The target is the ATP-dependent Clp protease adaptor ClpS from Saprospirales.

Target sequence: MLPEYDILDYEKPLWEEDEEVVVEEDIGSDMPAHIIVYNDDYNTFEWVIECFVAVLRHTSEQAEQLAMIIHFKGKATVKSGVKEELIPLCEALLDRGLSAEVISGE

Starting nanobody, numbered sequentially: QVQLVETGGGLVQPGGSLKLSCAASGSLSSRYFMGWYRQAPGKQRELVATMLSSGTIYSEDSVKGRFTISRDNAKNTVYLQMNSLKPEDTAVYYCNAEDLSPSYRSYWGQGTQVTVSS

A model of the two together, with the target as the first chain:
């Protein structure tokens, strides 16, 4: 970053209002997060479907559609929602051997 | 071993229709895909549409609304109804079966030419 960026401001000032003026109803936390699952060579098609039904509570048909997308396109968004609720679900998919991550909308 | 025989290709004018058939002989497991790929000259083979043995369908966006995959379970046959054909649909169309058993096998037909030309 440019060195004079904040040094110039000897600071501050406008911040003081700044810090409490900014109630970050953090827009980032309002943006939906997503679980992405990637194709891999180790998990069977059936196992992937079972994981989506068991962990994400998808119907069998929804799980099949997602597994087909992952198979043919390499990855799919398998659930969207609040990041804090998705993290444990993503961890459960990882524990079952899938390649998964949570992506924030930022 | 599974053998796949395609029929139904040919020459058709833009806006026309064709129906491809693929009959499978031999044994597939309880879980498999069966469907269609195509390859235009100089291009890589690409998925067109496929159906899981349960009936769930996956189709490429470029053909949605124009191409419909269907199946006759009694004959072990899948069909591809192609409507509103365009010159860019010109390709060799291949039937494919992917057996999703633990031994995983993929089977291909010999292909049928579809040509869309004025």
């Amino acid at each position: 970053m440019l060195p004079e960026y904040d040094i110039l401001d000897y600071e501050k000032p406008l911040w003081e209002e700044d810090e409490e003026v900014v109630v970050e109803e953090d827009i980032g936390s309002d943006m939906p997060a997503h679980i992405i699952v990637y194709n891999d060579d180790y998990n069977t098609f059936e196992w992937v479907i079972e994981c989506f039904v068991a962990v994400l509570r998808h119907t069998s048909e929804q799980a099949e559609q997602l597994a087909m997308i992952i198979h043919f396109k390499g990855k799919a968004t398998v659930k969207s929602g609040v990041k804090e609720e998705l993290i444990p679900l993503c961890e459960a998919l990882l524990d079952r051997g899938l390649s998964a991550e949570v992506i924030s909308g930022e | 071993q599974v053998q796949l025989v395609e029929t139904g290709g040919g020459l058709v004018q833009p806006g026309g229709s064709l129906k491809l058939s693929c009959a499978a002989s031999g044994s597939l497991s309880s879980r498999y895909f069966m469907g269609w790929y195509r390859q235009a000259p100089g291009k890589q083979r690409e998925l067109v549409a496929t159906m899981l043995s349960s009936g769930t369908i996956y189709s490429e966006d470029s053909v949605k609304g124009r191409f419909t995959i269907s199946r006759d379970n009694a004959k072990n046959t899948v069909y591809l109804q192609m409507n509103s054909l365009k010159p860019e649909d010109t390709a060799v169309y291949y039937c494919n079966a992917e057996d999703l058993s633990p031994s995983y096998r993929s089977y291909w037909g010999q292909g049928t030419q579809v040509t869309v030309s004025s």

All structures and outcomes described here come from computation rather than experiment.

The model suggests that replacing the binder's Phe33 with Leu and Ser103 with Pro leaves affinity higher than before. In CDR1, Phe33 packs against the target's Phe45, Met68, His71 and Phe72, whereas leucine keeps only Met68 and Phe72. Binder Tyr58 also loses its packing on target Lys73, and position 103 in CDR3 makes no steady contact either way. The contacts do not explain the gain, but both replacements enter the baseline.

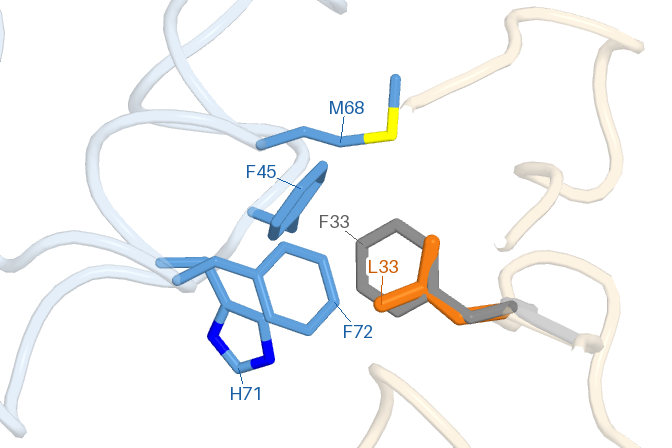
Phe33 to Leu near Phe45, Met68, His71 and Phe72, with the old side chain gray, the new one orange and target residues blue. The close-ups each come from a single predicted structure, whose polar contacts are dashed; the text goes by what most predictions agree on, which may be fewer bonds.

Relative to this baseline, Ile57 to Phe with Tyr58 to His, both in CDR2, lowers predicted affinity. Position 57 keeps its backbone hydrogen bond to the target's Gln65. Tyr58 covers target Met68, Ile69 and Phe72, but histidine reaches only Met68, which binder Thr56 no longer packs against. The smaller, more polar ring probably suits this hydrophobic patch less well. The baseline stands.

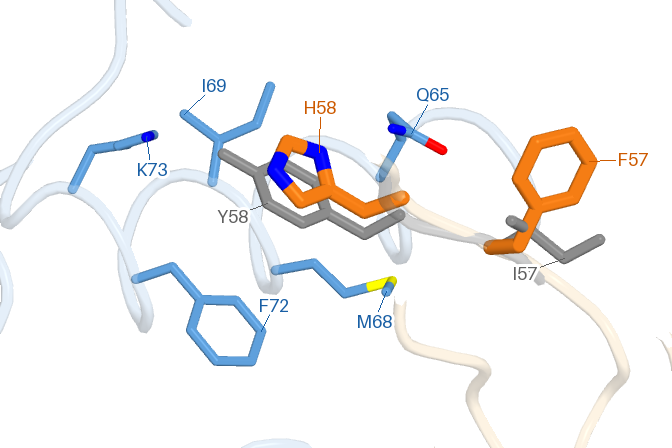
Tyr58 to His and Ile57 to Phe, with target Gln65, Met68, Ile69, Phe72 and Lys73.

Consider Ser54 to Thr with Arg105 to Lys, which tends to leave modelled binding alone. In CDR2, threonine preserves serine's hydrogen bond to the target's Glu64 and adds some packing against it, while position 105 in CDR3 has no steady contact before or after. A small hydroxyl side chain appears adequate at 54 in either form. Neither replacement is kept.

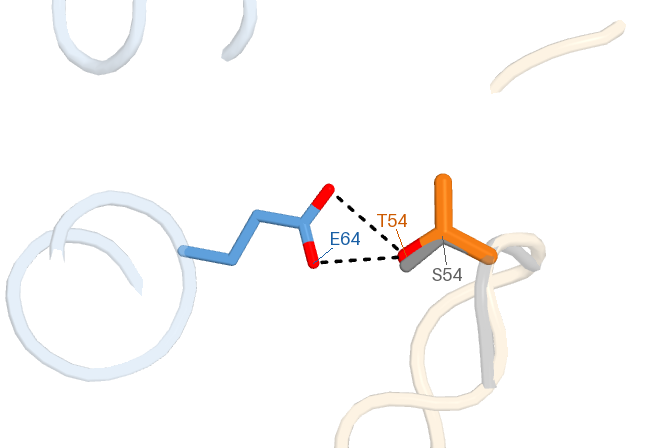
Ser54 to Thr beside target Glu64.

Applied to this binder, Arg31 to Asn with Tyr58 to Glu is predicted to be highly detrimental, and is discarded. No reliable binding arrangement emerges. In the baseline, Arg31 of CDR1 lies against the target's Phe45, and Tyr58 against Met68, Ile69 and Phe72. Putting a carboxylate on that nonpolar surface could be costly, although asparagine's shorter reach may also matter.

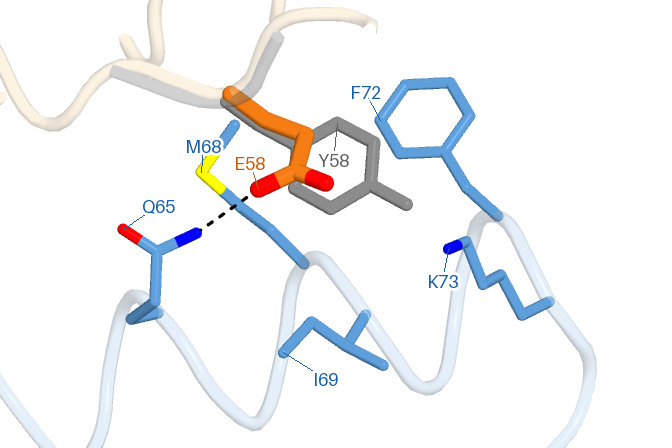
Tyr58 to Glu near target Met68, Ile69 and Phe72.

Incorporating Ser54 to Arg and Tyr104 to Leu is expected to reduce affinity sharply. Arginine trades serine's hydrogen bond for a salt bridge with the target's Glu64, but binder Leu33 loses its packing on target Met68. In CDR3, Tyr104 only grazes target Thr44, and leucine makes no steady contact. Arginine's bulk may disturb the fit, or tyrosine may support its own loop. The baseline is retained.

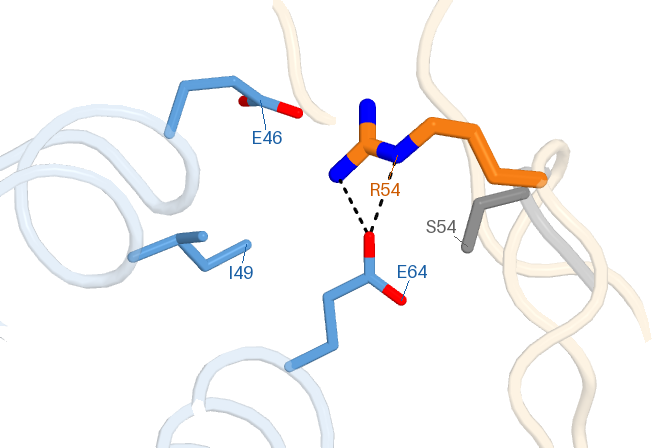
Ser54 to Arg with target Glu46, Ile49 and Glu64.

In the computational screen, Leu33 to Ile with Leu52 to Lys is predicted to weaken binding greatly, and is dropped. The model cannot place the variant with confidence. Leu33 ordinarily meets the target's Met68 and Phe72, while Leu52 in CDR2 rests on Phe45 and Glu64. Lysine might pair with that glutamate, but would bring charge against an aromatic ring, and isoleucine's branching near the backbone may also fit poorly.

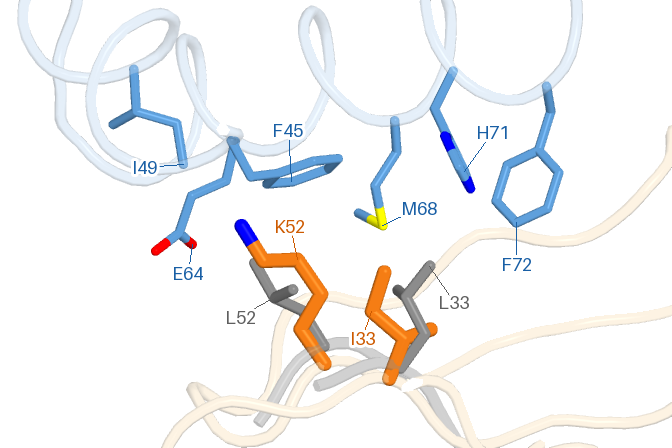
Leu52 to Lys and Leu33 to Ile, overlaid on the earlier pose near target Phe45, Glu64, Met68 and Phe72.

The model suggests that Leu33 to Trp with Thr56 to Arg leaves affinity far lower than before. No dependable pose is found. Tryptophan enlarges the side chain facing the target's Met68 and Phe72. Arginine displaces a compact CDR2 threonine that hydrogen-bonds to target Glu64 and packs against both Glu64 and Met68. Crowding at either site is plausible, and neither replacement is adopted.

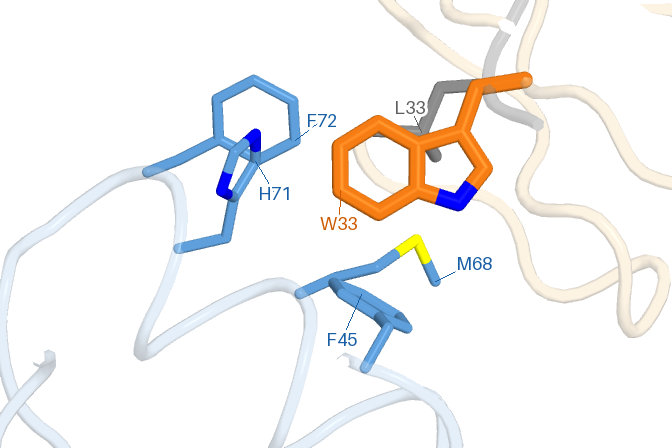
Leu33 to Trp, overlaid on the earlier pose near target Phe45, Met68, His71 and Phe72.

Against the same baseline, Tyr58 to Ile with Tyr104 to Trp lowers predicted affinity steeply, and is set aside. The binder's placement becomes uncertain. Isoleucine is hydrophobic, but its shape may not cover the target's Met68, Ile69 and Phe72 as tyrosine does. The larger ring at 104, which previously just brushed target Thr44, could equally be responsible.

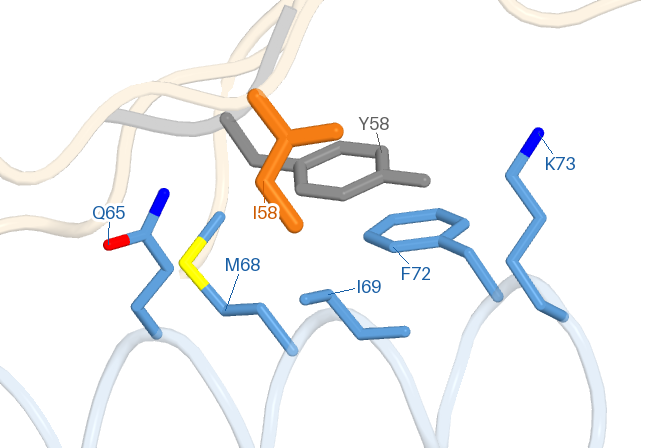
Tyr58 to Ile near target Met68, Ile69 and Phe72.

Consider next Thr56 to Asn with Leu100 to Tyr, which tends to worsen modelled binding severely. Asparagine keeps threonine's contacts, gains packing on the target's Gln65, and adds hydrogen bonds to Gln65 and the backbone of Glu61. In CDR3, tyrosine meets target Phe45 as leucine does. However, the binder shifts position, so the added bonds may belong to a poorer overall fit. The baseline is unchanged.

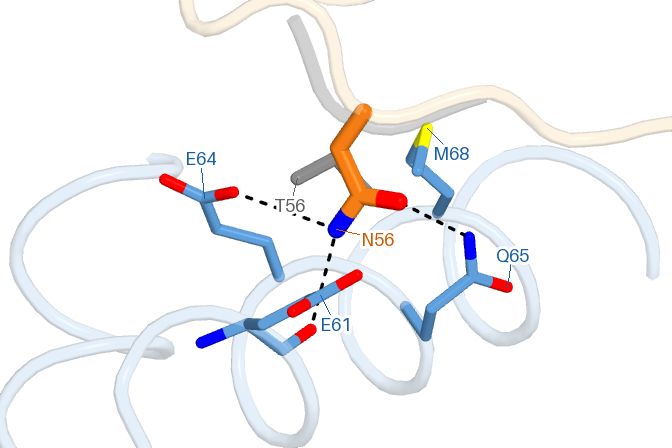
Thr56 to Asn with target Glu61, Glu64, Gln65 and Met68.

Applied together, Tyr58 to Thr and Tyr104 to Phe are predicted to be strongly detrimental, and are not retained. The complex is no longer modelled convincingly. Position 104, marginally in contact with the target's Thr44, gives up only a hydroxyl. The likelier cause is that small, polar threonine cannot span target Met68, Ile69 and Phe72, although the pairing leaves this unproven.

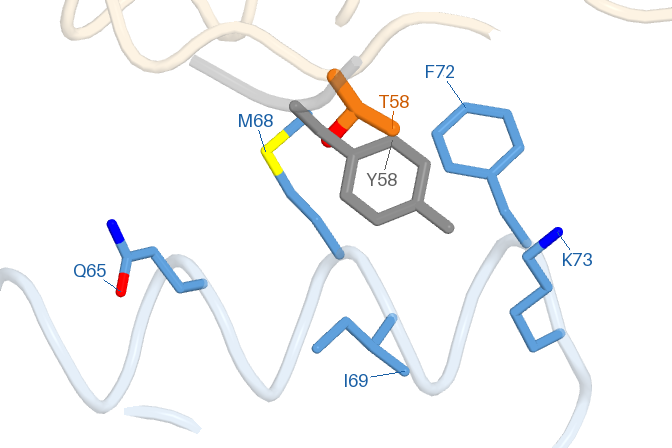
Tyr58 to Thr near target Met68, Ile69 and Phe72.

Incorporating Arg31 to Ile and Leu33 to Lys is expected to cut affinity heavily. No trustworthy pose results. Isoleucine shortens the side chain that reaches the target's Phe45, and lysine puts a charge where leucine meets Met68 and Phe72. Burying that charge would plausibly be unfavorable. The baseline carries on.

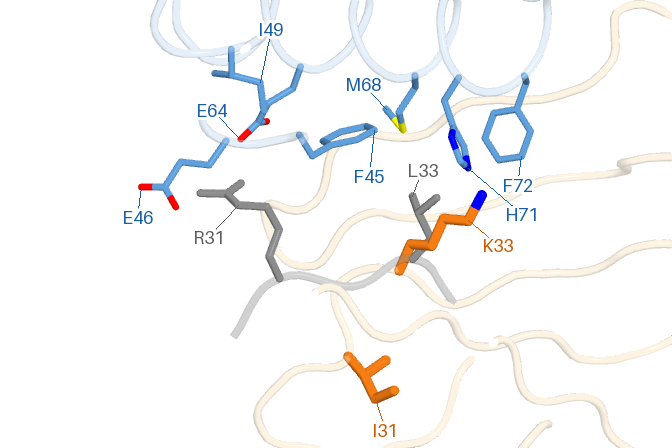
Leu33 to Lys and Arg31 to Ile, overlaid on the earlier pose near target Phe45, Glu46, Met68 and Phe72.

In the screen, Leu33 to Phe with Tyr58 to Ala is predicted to weaken binding drastically, and is discarded. The model settles on no clear arrangement. Phenylalanine at 33 is compatible with the starting complex, so suspicion falls on alanine, which removes most of the side chain covering the target's Met68, Ile69 and Phe72.

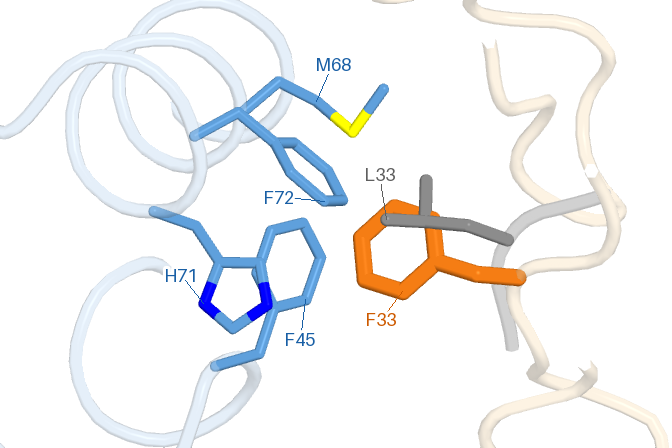
Leu33 to Phe near target Phe45, Met68, His71 and Phe72.

The model suggests that Arg31 to Met with Ser101 to Gly leaves affinity higher than before. Methionine keeps arginine's packing on the target's Phe45 and extends it to Glu46, perhaps because a long, flexible, uncharged chain settles well there. Position 101 in CDR3 has no steady contact in either form, though glycine could help by freeing the loop. Both replacements join the baseline.

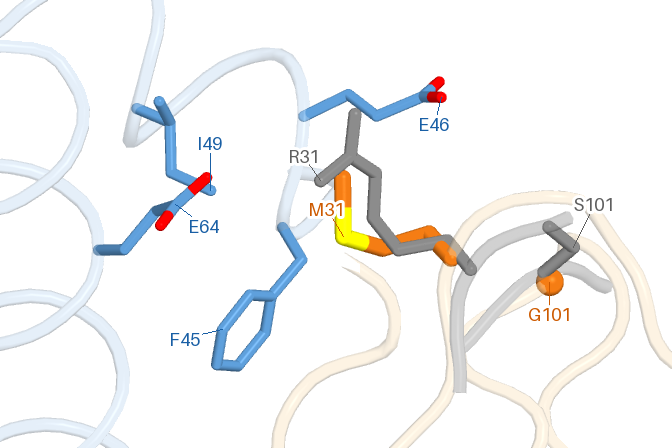
Arg31 to Met and Ser101 to Gly, with target Phe45, Glu46, Ile49 and Glu64.

From this new baseline, Ser54 to Asn with Thr56 to Ala lowers predicted affinity substantially. Asparagine still hydrogen-bonds to the target's Glu64. Alanine cannot, and only skims Glu64, Gln65 and Met68, against which threonine packs. Binder Met31 also loses its packing on target Phe45. Threonine's combination of hydroxyl and methyl thus seems valuable, and the pair is dropped.

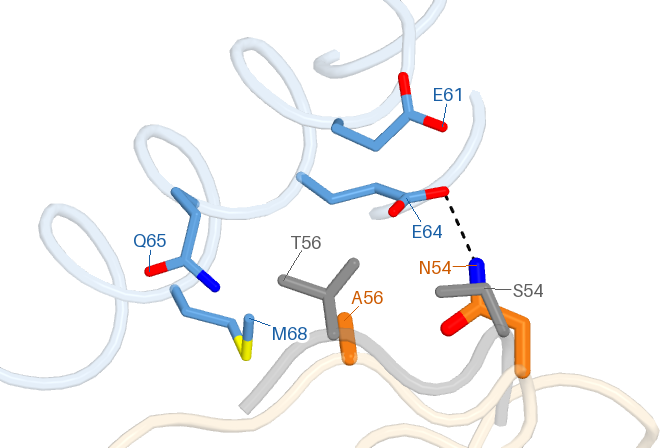
Thr56 to Ala and Ser54 to Asn, with target Glu61, Glu64, Gln65 and Met68.

Consider Ile57 to Val with Tyr58 to Leu, which tends to leave modelled binding much as it is. Valine retains the backbone hydrogen bond to the target's Gln65, and leucine packs on Met68, Ile69 and Phe72 just as tyrosine does. Position 58 therefore appears to need suitably shaped hydrophobic coverage more than an aromatic ring. The baseline remains.

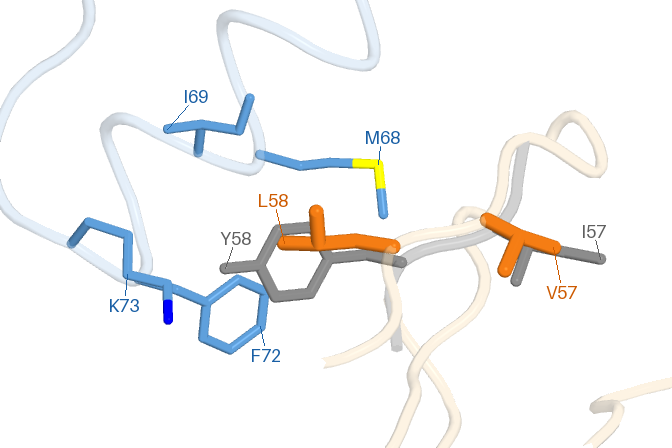
Tyr58 to Leu and Ile57 to Val, with target Met68, Ile69, Phe72 and Lys73.

Applied to this binder, Met31 to Arg with Ser54 to Thr is predicted to be detrimental, and is not adopted. Arginine forms salt bridges with the target's Glu46 and Glu64 and still packs on Glu46, but gives up Phe45. Threonine keeps the hydrogen bond to Glu64 and adds packing. Since it appears tolerated in an earlier round, the loss probably reflects position 31, where nonpolar packing may outweigh salt bridges.

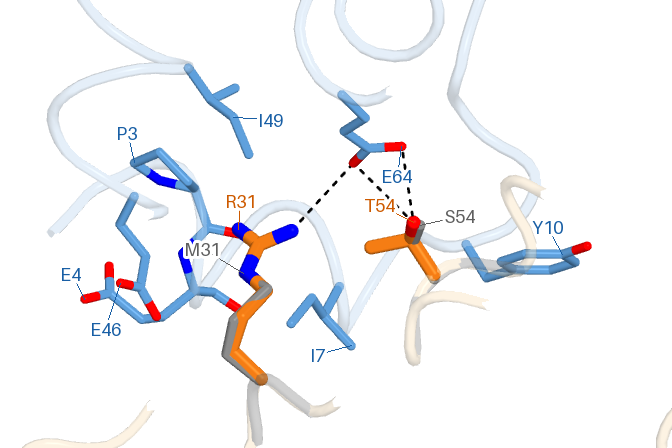
Met31 to Arg and Ser54 to Thr, with the old binder overlaid on the new pose near target Glu46, Ile49 and Glu64.

The best design overall carries Arg31 to Met, Phe33 to Leu, Ser101 to Gly and Ser103 to Pro. It has a confidently modelled interface and is predicted to bind far better than the starting nanobody.

Final sequence: QVQLVETGGGLVQPGGSLKLSCAASGSLSSMYLMGWYRQAPGKQRELVATMLSSGTIYSEDSVKGRFTISRDNAKNTVYLQMNSLKPEDTAVYYCNAEDLGPPYRSYWGQGTQVTVSS

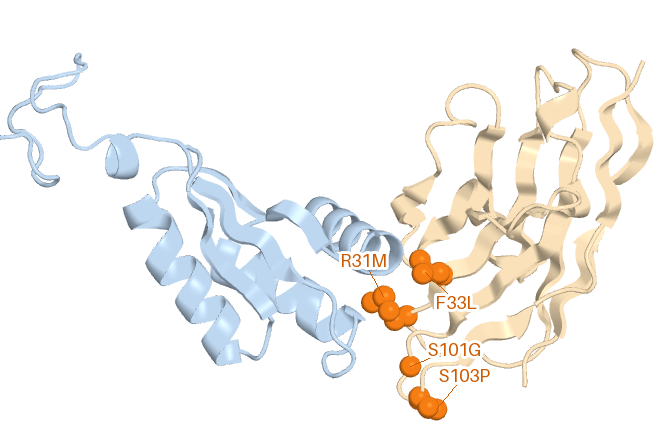
The final complex, with the target pale blue, the binder pale orange and side chains differing from the start as orange spheres.

The predictions favor well-fitted nonpolar side chains over the target's helical Phe45, Met68, Ile69 and Phe72. Binder Met31, Leu52 and Leu100 cover Phe45, while Leu33 and either tyrosine or leucine at 58 cover Met68 and Phe72, with 58 also reaching Ile69. Framework Leu47 and CDR2 Thr50 add packing on Phe72.

Around this patch, the predictions favor serine or threonine at binder position 54 and threonine at 56, both bonding to target Glu64. The backbone at 57 bonds to target Gln65 with several different side chains. The binder's Ser30, Glu60 and Glu98, never varied, engage the target's Glu46, Lys73 and His71 respectively.

Because replacements come in pairs, the cautions are inferences. The predictions argue against charge at binder positions 33, 52 and 58, against small, polar or β-branched residues in place of Tyr58, and against long side chains at 54 and 56. Tyr104 is safest left alone, since every variant altering it fares poorly. Extra salt bridges or hydrogen bonds offer no predicted benefit when they come at the expense of packing or shift the binder.